# Substitutions in a minibinder against a cellobiose phosphotransferase IIB component

Target, the cellobiose phosphotransferase system IIB component from Bacillota: MLKIVICCGAGMSSSFLAQRLQREVEKRGLQDEINVDFYPLEAAGVANAKEKLENYDVAMCCPHLKIEVNQISKMFPDLKCALYIMPPKMYGTLYFDEVIQDAKDVKEAFDKTHMIPFHFPGEENPLMIRRCEAYRNRHQHKYD

Starting binder, 79 residues: NQNKKLAKELAIILGFAVEMGDEEAAKEKDSKKILRTINSYKNRIEKAIKKQTSKSLKEAKKLIDELFIYMQKNIDFSQ

Predicted starting complex, target first:
């Protein structure tokens, strides 16, 4: 079971995105493999983040919370949940196959490196990254 | 300073939101209404970013959140 949490500013935005992804999980019959939940990171505050986030494998964070994600990384450098800032186009388009593939690859790499916040090679600033594809698919350009 | 850095980051995110919103909205049945709404959000967010105060930048983050939700509700990105 891969446990994903969607982290945006408000509960309404986080829950909307998480519910959209979870409905697709159910439509595809993947409920035993993937669970998508939400945590309204800005509204809930960064101080409480460790206890909630450590229930999940990967936090898929919206790009306008980059400052908050960096604050959590400094407060909890040993956090057992991967913190991943989605590229803006990935966040906005939210293609199921691409988002889920990135979540899987982030979890695998985080378990080996414990990099926090996590980024793929060459993606040190997620706001400079233009892909909506998963990192492994970044050269396909199929959504250009 | 932190406000200047945040303003630059939000401007970048807004650029991505407007670009993908405009490109995909043209494919929708109600494209004129959607494009008009995106432009309204863009103008409001740009004004808030330009003011570059802590209060105005918090408002810009809220409006960016609303813009992305609006686009998710009104644009079909799955093709």
């Amino acid at each position: 079971m891969l446990k994903i949490v969607i982290c945006c500013g408000a509960g309404m935005s986080s829950s909307f995105l998480a519910q959209r992804l979870q409905r697709e999980v159910e439509k595809r019959g993947l409920q035993d493999e993937i669970n998508v939940d939400f945590y309204p990171l800005e509204a809930a505050g960064v101080a409480n983040a460790k206890e909630k986030l450590e229930n999940y494998d990967v936090a898929m964070c919206c790009p306008h919370l980059k400052i908050e994600v960096n604050q959590i990384s400094k407060m909890f450098p040993d956090l057992k949940c991967a913190l991943y800032i989605m590229p803006p186009k990935m966040y906005g388009t939210l293609y199921f196959d691409e988002v889920i593939q990135d979540a899987k690859d982030v979890k695998e790499a985080f378990d080996k490196t414990h990099m926090i916040p996590f980024h793929f090679p060459g993606e040190e600033n997620p706001l400079m990254i233009r892909r909506c594809e998963a990192y492994r698919n970044r050269h396909q350009h199929k959504y250009d | 300073n932190q406000n200047k850095k945040l303003a630059k980051e939000l401007a970048i995110i807004l650029g991505f939101a407007v670009e993908m919103g405009d490109e995909e909205a043209a494919k929708e049945k109600d494209s004129k209404k959607i494009l008009r709404t995106i432009n309204s959000y863009k103008n409001r967010i740009e004004k808030a970013i330009k003011k570059q105060t802590s209060k105005s930048l918090k408002e810009a983050k809220k409006l960016i959140d609303e813009l992305f939700i609006y686009m998710q509700k009104n644009i079909d990105f799955s093709q």

Binder helix 1 (interface positions 6–20) lies along target Pro63, His64, Lys66, Ile67, Pro88 and Leu127. Helix 3 (interface positions 61–73) meets target Ser13, Phe16, His64, Tyr91 and Gly92, and the following loop reaches target Tyr95. All structures and binding changes are computed, and none is confirmed by measurement.

## Candidate 1

Judged against the starting design, the variant with p.Phe16Tyr, p.Asp65Gln and p.Phe68Ile has a looser predicted hold. Binder Tyr16 keeps its contacts, but Gln65 trades a hydrogen bond to target His64 for one to the Gly9 backbone, and the smaller Ile68 loses target Gly92. Either change may contribute.

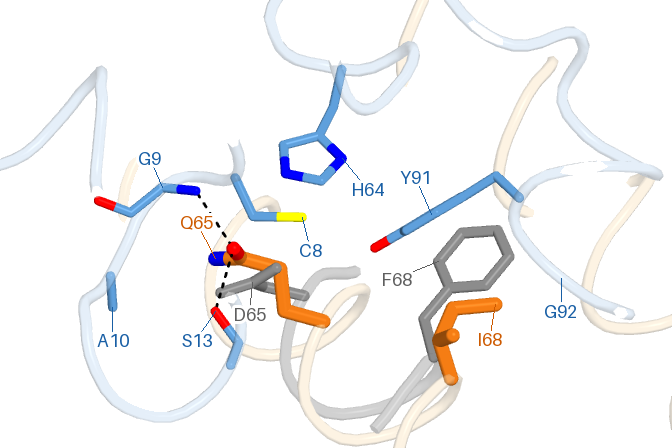
Substitutions p.Asp65Gln and p.Phe68Ile (old side chains gray, new orange) with target Ser13, His64, Tyr91 and Gly92 (blue). Only one of the repeated predictions is pictured each time, with dashes for its possible hydrogen bonds; the description keeps to bonds found in a majority of the models.

## Candidate 2

With p.Ile13Trp and p.Ile69Gln, predicted binding is far weaker than for the best design so far. No reliable complex emerges. Tryptophan may crowd the space beside target Pro63, His64 and Leu127, while glutamine replaces a hydrophobic contact with target Phe16 and Leu17.

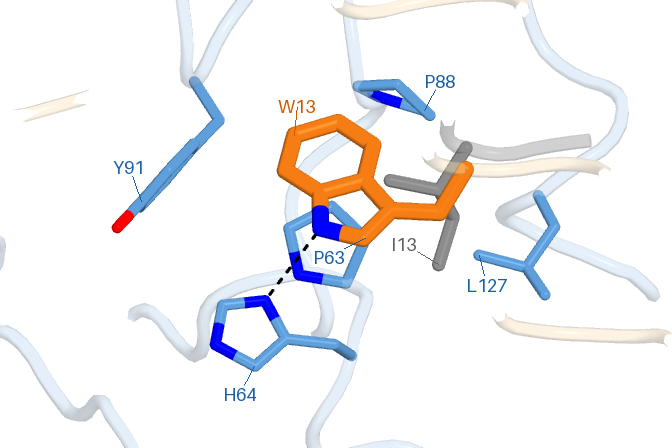
Substitution p.Ile13Trp with target Pro63, His64 and Leu127.

## Candidate 3

Together, p.Ile13Pro and p.Phe68His are predicted to be roughly neutral and are not kept. Binder Pro13 loses target Leu127, and His68 loses target Gly92 but keeps a ring against Tyr91. New contacts from binder Ile12, Asp65 and Gln72 may compensate, although proline usually strains a helix.

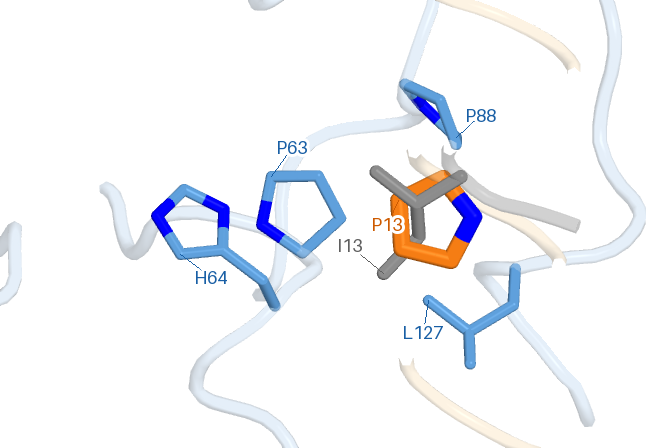
Substitution p.Ile13Pro with target Pro63, His64 and Leu127.

## Candidate 4

Against the best design so far, the p.Ile69Leu variant's predicted hold is firmer, and it is carried forward. The helix 3 side chain keeps target Ser13 and Phe16 and exchanges Leu17 for Met12. Leucine branches farther from the backbone, which may suit both this surface and the helix.

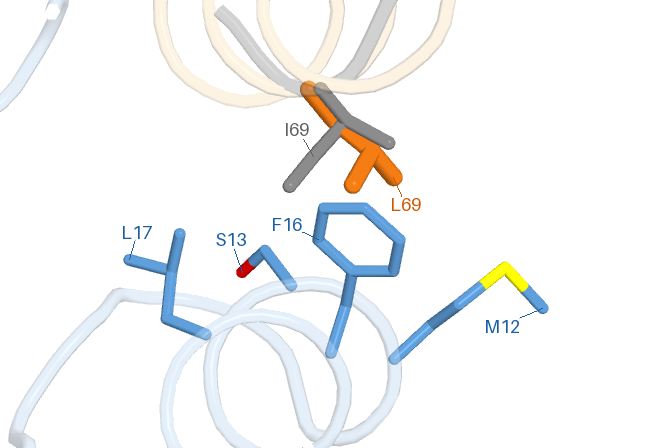
Substitution p.Ile69Leu with target Met12, Ser13, Phe16 and Leu17.

## Candidate 5

Combining p.Ile12Thr, p.Leu69Ile and p.Lys73Glu gives far weaker predicted binding than the best design so far. The smaller, polar binder Thr12 only grazes target Leu127, and Ile69 gives up target Met12. Binder Glu73 still rests on target Phe16, with its charge reversed. The three effects cannot be separated.

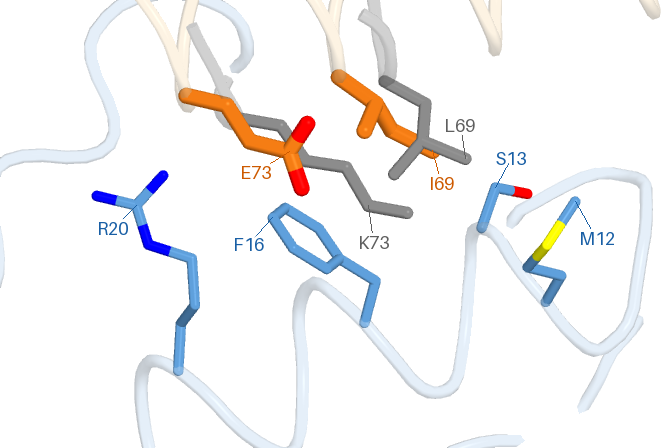
Substitutions p.Leu69Ile and p.Lys73Glu with target Met12, Ser13 and Phe16.

## Candidate 6

The set p.Phe16Leu, p.Asp65Asn and p.Leu69Glu is predicted to be about neutral and is not adopted. Binder Asn65 preserves the hydrogen bonds to target Ser13 and His64, suggesting that shape matters more than charge here. Binder Leu16 loses target Lys89 and Glu69 loses target Met12, so neither contact appears indispensable.

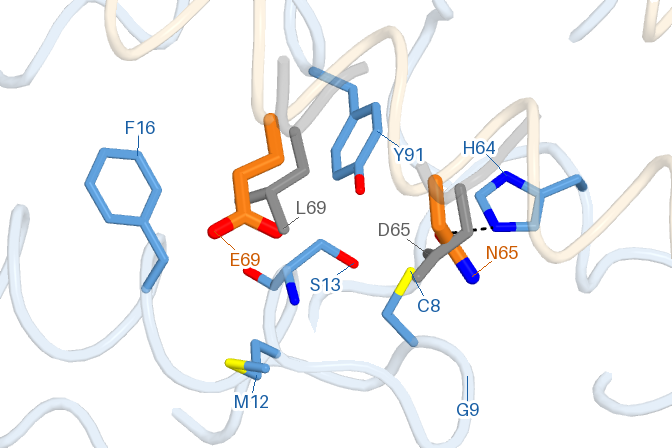
Substitutions p.Asp65Asn and p.Leu69Glu with target Met12, Ser13, Phe16 and His64.

## Candidate 7

Judged against the best design so far, the variant with p.Ile13Lys and p.Asp65His has a far looser predicted hold. Its placement is too uncertain to assign contacts. Lysine may bury a charge near target Pro63 and Leu127, and histidine may disrupt the hydrogen bonds to target Ser13 and His64.

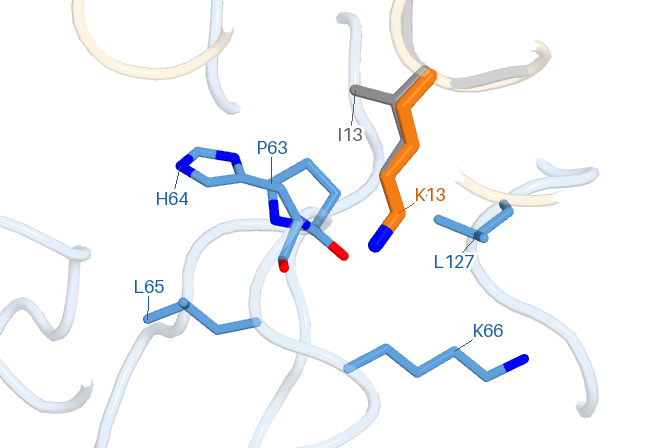
Substitution p.Ile13Lys, overlaid on the earlier design's pose, with target Pro63, His64 and Leu127.

## Candidate 8

With p.Glu9Asp, p.Leu35Lys and p.Gln72His, predicted binding is stronger, making this the best design so far. Binder Asp9 keeps the salt bridge to target Lys66, and position 35, in helix 2, makes no lasting target contact. Binder His72 adds packing on target Phe16, Gly92 and Thr93 and hydrogen-bonds to Arg20 and the Tyr91 and Gly92 backbone. A ring that both packs and hydrogen-bonds is a plausible cause, but is not tested alone.

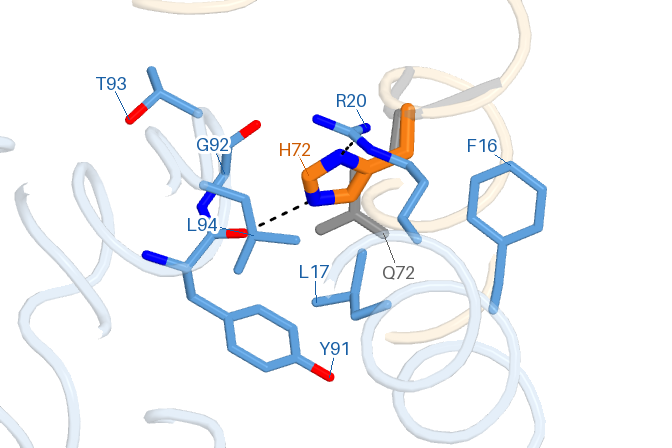
Substitution p.Gln72His with target Phe16, Arg20, Tyr91, Gly92 and Thr93.

## Candidate 9

Alone, p.Leu6Glu is predicted to be about neutral and is not kept. Early in helix 1, glutamate packs on target Ile67 as leucine does, but brings a like charge near target Glu68. The position appears tolerant.

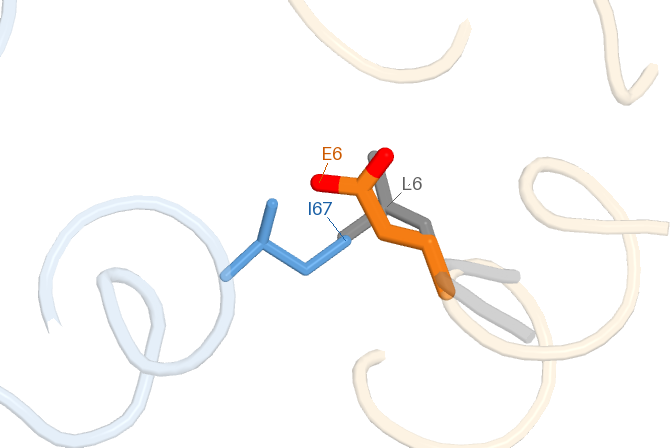
Substitution p.Leu6Glu with target Ile67.

## Candidate 10

Relative to the best design so far, the variant with p.Ile13Met and p.Phe16Tyr has a looser predicted hold. Binder Met13 exchanges target His64 for Pro88, and binder Leu10 also loses that histidine. This loss may outweigh the new hydrogen bond from binder Tyr16 to the target Met128 backbone.

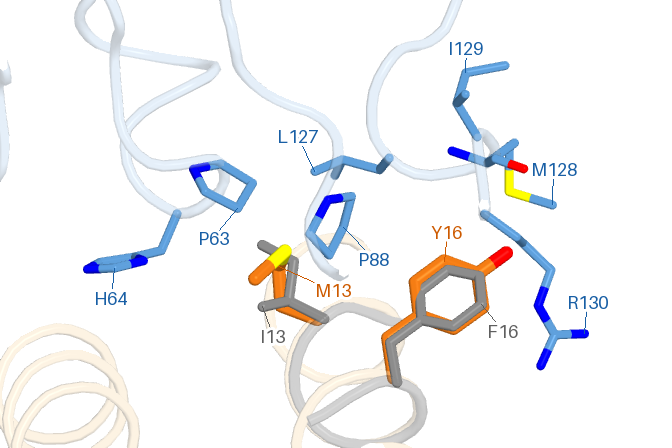
Substitutions p.Phe16Tyr and p.Ile13Met with target His64, Pro88, Met128 and Arg130.

## Candidate 11

Pairing p.Leu6Glu with p.Glu19Ile gives stronger predicted binding than the best design so far, and both are carried forward. Binder Glu6 behaves as in candidate 9, which points to position 19 or the combination. Yet that helix 1 position makes no persistent target contact with either side chain. Binder Asp65 shifts its backbone partners from target Ser13 to Gly9 and Ala10, but the contacts do not clearly explain the gain.

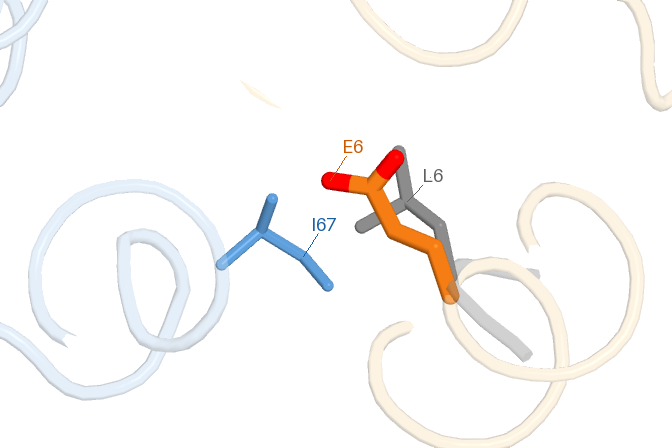
Substitution p.Leu6Glu with target Ile67.

## Candidate 12

Together, p.Ile13Ala, p.Phe68Gln and p.Gln79Ile are predicted to be highly unfavorable for binding. Binder Ala13 keeps only target Pro63, losing His64 and Leu127, and Gln68 trades target Gly92 for Leu17 and a hydrogen bond to the Tyr91 backbone. New packing of the terminal Ile79 on target Tyr95 and Tyr143 apparently cannot offset the smaller hydrophobic center.

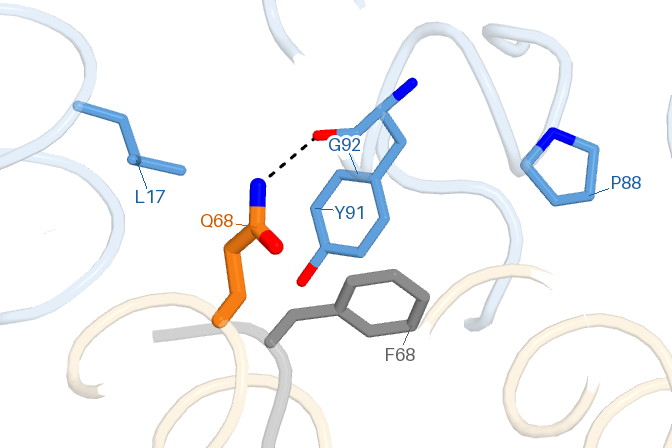
Substitution p.Phe68Gln with target Leu17, Tyr91 and Gly92.

## Candidate 13

Judged against the best design so far, the p.Leu10Pro variant's predicted hold is far looser. Binder position 10 stops packing on target His64, and Asp65 loses its bonds to the target Gly9 and Ala10 backbone. Since helix 1 tolerates proline in candidate 3, the lost packing may matter as well as helix distortion.

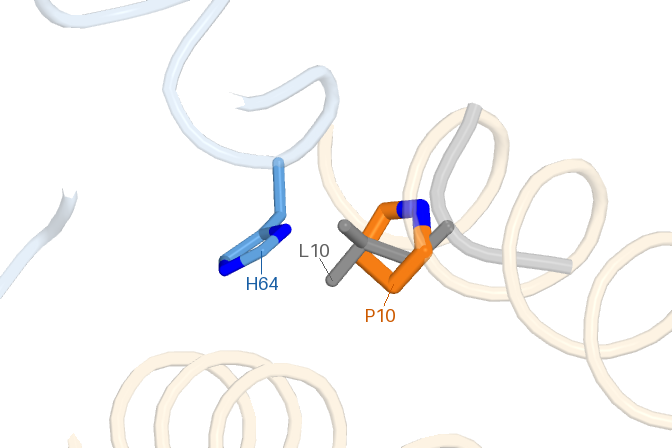
Substitution p.Leu10Pro with target His64.

## Candidate 14

With p.Ile64Tyr and p.Phe77Tyr, predicted binding is far weaker than for the best design so far. The bulkier binder Tyr64 still packs on target His64. In the loop, Tyr77 keeps target Thr93 and Tyr95 and adds Gly92, but its backbone no longer bonds to Tyr95. Crowding or the missing bond could be responsible.

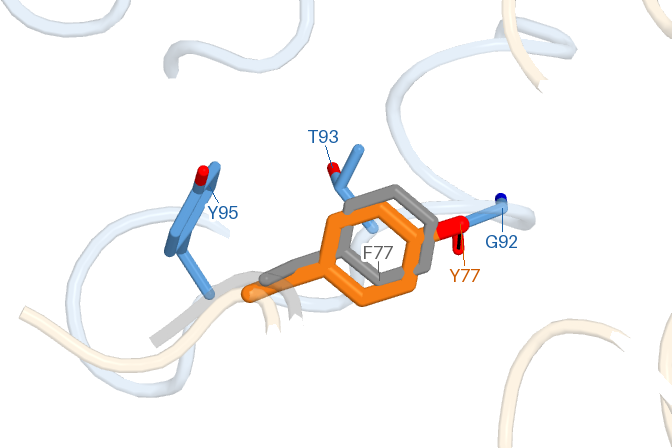
Substitution p.Phe77Tyr with target Gly92, Thr93 and Tyr95.

## Candidate 15

On its own, p.Phe68Gln is predicted to be highly unfavorable for binding. Glutamine keeps target Tyr91 and Gly92, hydrogen-bonds to their backbone and reaches Leu17, while binder Ile12 loses target Leu127 and Met128. Extra hydrogen bonds seem unable to replace a flat ring, consistent with the tolerated histidine of candidate 3.

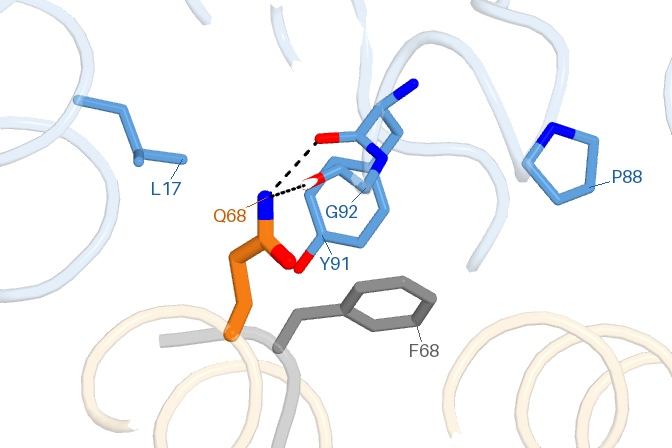
Substitution p.Phe68Gln with target Leu17, Tyr91 and Gly92.

## Candidate 16

Against the best design so far, the variant with p.Asp9Thr, p.Phe16Val and p.Leu69Ile has a far looser predicted hold. Binder Thr9 loses the salt bridge to target Lys66, Val16 loses target Lys89, and Ile69 loses target Met12. Candidate 6 tolerates the last two losses, so the salt bridge is a suspect, as is adding three β-branched residues to helices.

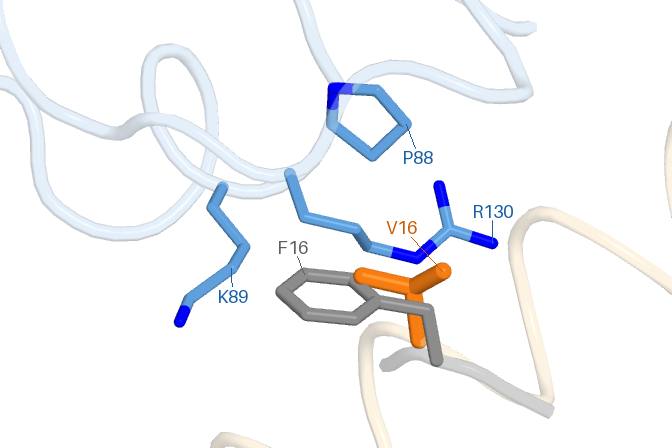
Substitution p.Phe16Val with target Pro88, Lys89 and Arg130.

## Candidate 17

Combining p.Ile12Val and p.Phe16Tyr gives weaker predicted binding than the best design so far. The shorter binder Val12 only brushes target Leu127 and Met128. Binder Tyr16 keeps its packing and bonds to the target Arg130 backbone. Every candidate carrying this tyrosine fares worse, though always with other substitutions.

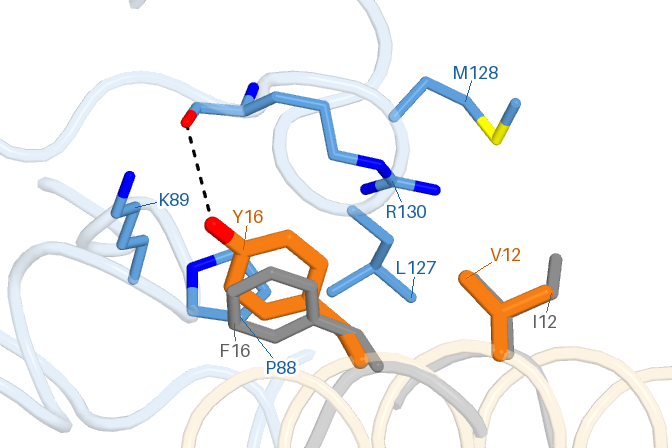
Substitutions p.Phe16Tyr and p.Ile12Val with target Pro88, Leu127, Met128 and Arg130.

## Candidate 18

The set p.Phe16Asn, p.Met20Arg and p.His72Phe is predicted to be highly unfavorable for binding. Binder Asn16 leaves target Pro88 and Lys89, while Arg20 trades packing on target Gly92 for hydrogen bonds to Lys89 and Thr93. Binder Phe72 packs broadly but loses the bonds to target Arg20 and Tyr91, and Asp65 loses its bond to target His64. Lost packing and lost hydrogen bonds may both contribute.

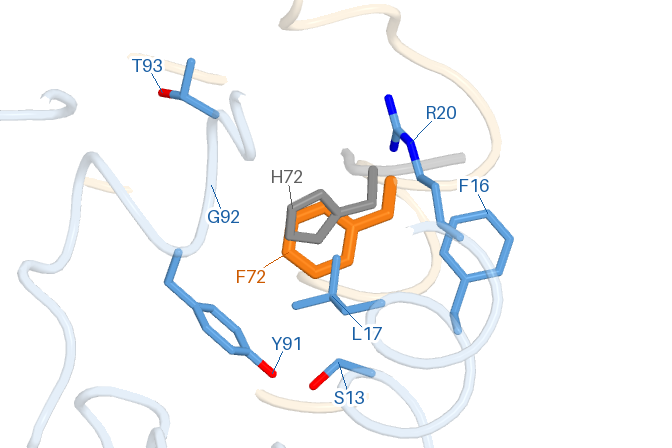
Substitution p.His72Phe with target Phe16, Leu17, Arg20, Tyr91 and Gly92.

## Final design and target preferences

Candidate 11 is the best overall, with a confidently modelled interface and far stronger predicted binding than the start. It carries p.Leu6Glu, p.Glu9Asp, p.Glu19Ile, p.Leu35Lys, p.Ile69Leu and p.Gln72His.

Final sequence: NQNKKEAKDLAIILGFAVIMGDEEAAKEKDSKKIKRTINSYKNRIEKAIKKQTSKSLKEAKKLIDELFLYMHKNIDFSQ

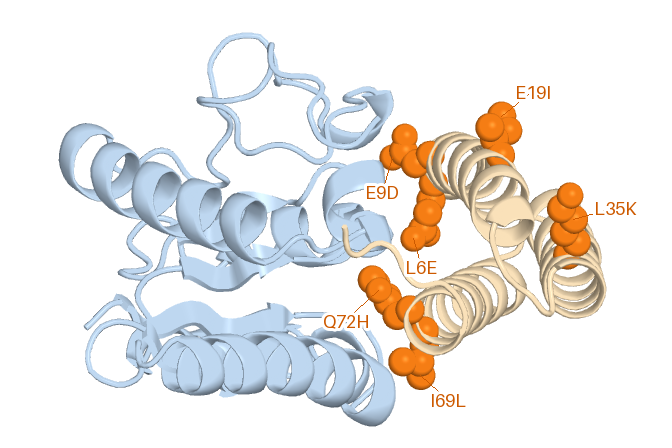
The final complex, with the target pale blue, the binder pale orange and side chains that differ from the start as orange spheres.

On helix 1, the predictions favor aliphatic residues at binder positions 10, 12 and 13, covering target Pro63, His64, Leu127 and Met128. They also favor an acid at 9 facing target Lys66 and a sizeable hydrophobe at 16 on target Pro88. Position 6 accepts leucine or glutamate.

On helix 3, they favor a short hydrogen-bonding residue at 65 for target Ser13 and His64, an aromatic ring at 68 against target Tyr91, leucine over isoleucine at 69, and histidine at 72 beside target Gly92. Binder Lys61 pairs with target Glu42 and Glu68 but is never varied.

The clearest choices to avoid, each tested alone, are proline at 10 and glutamine at 68. Evidence from combined substitutions also argues against smaller residues at 12; alanine, methionine, lysine or tryptophan at 13; and tyrosine at 16, 64 or 77. In these models, added hydrogen bonds do not reliably make up for lost packing.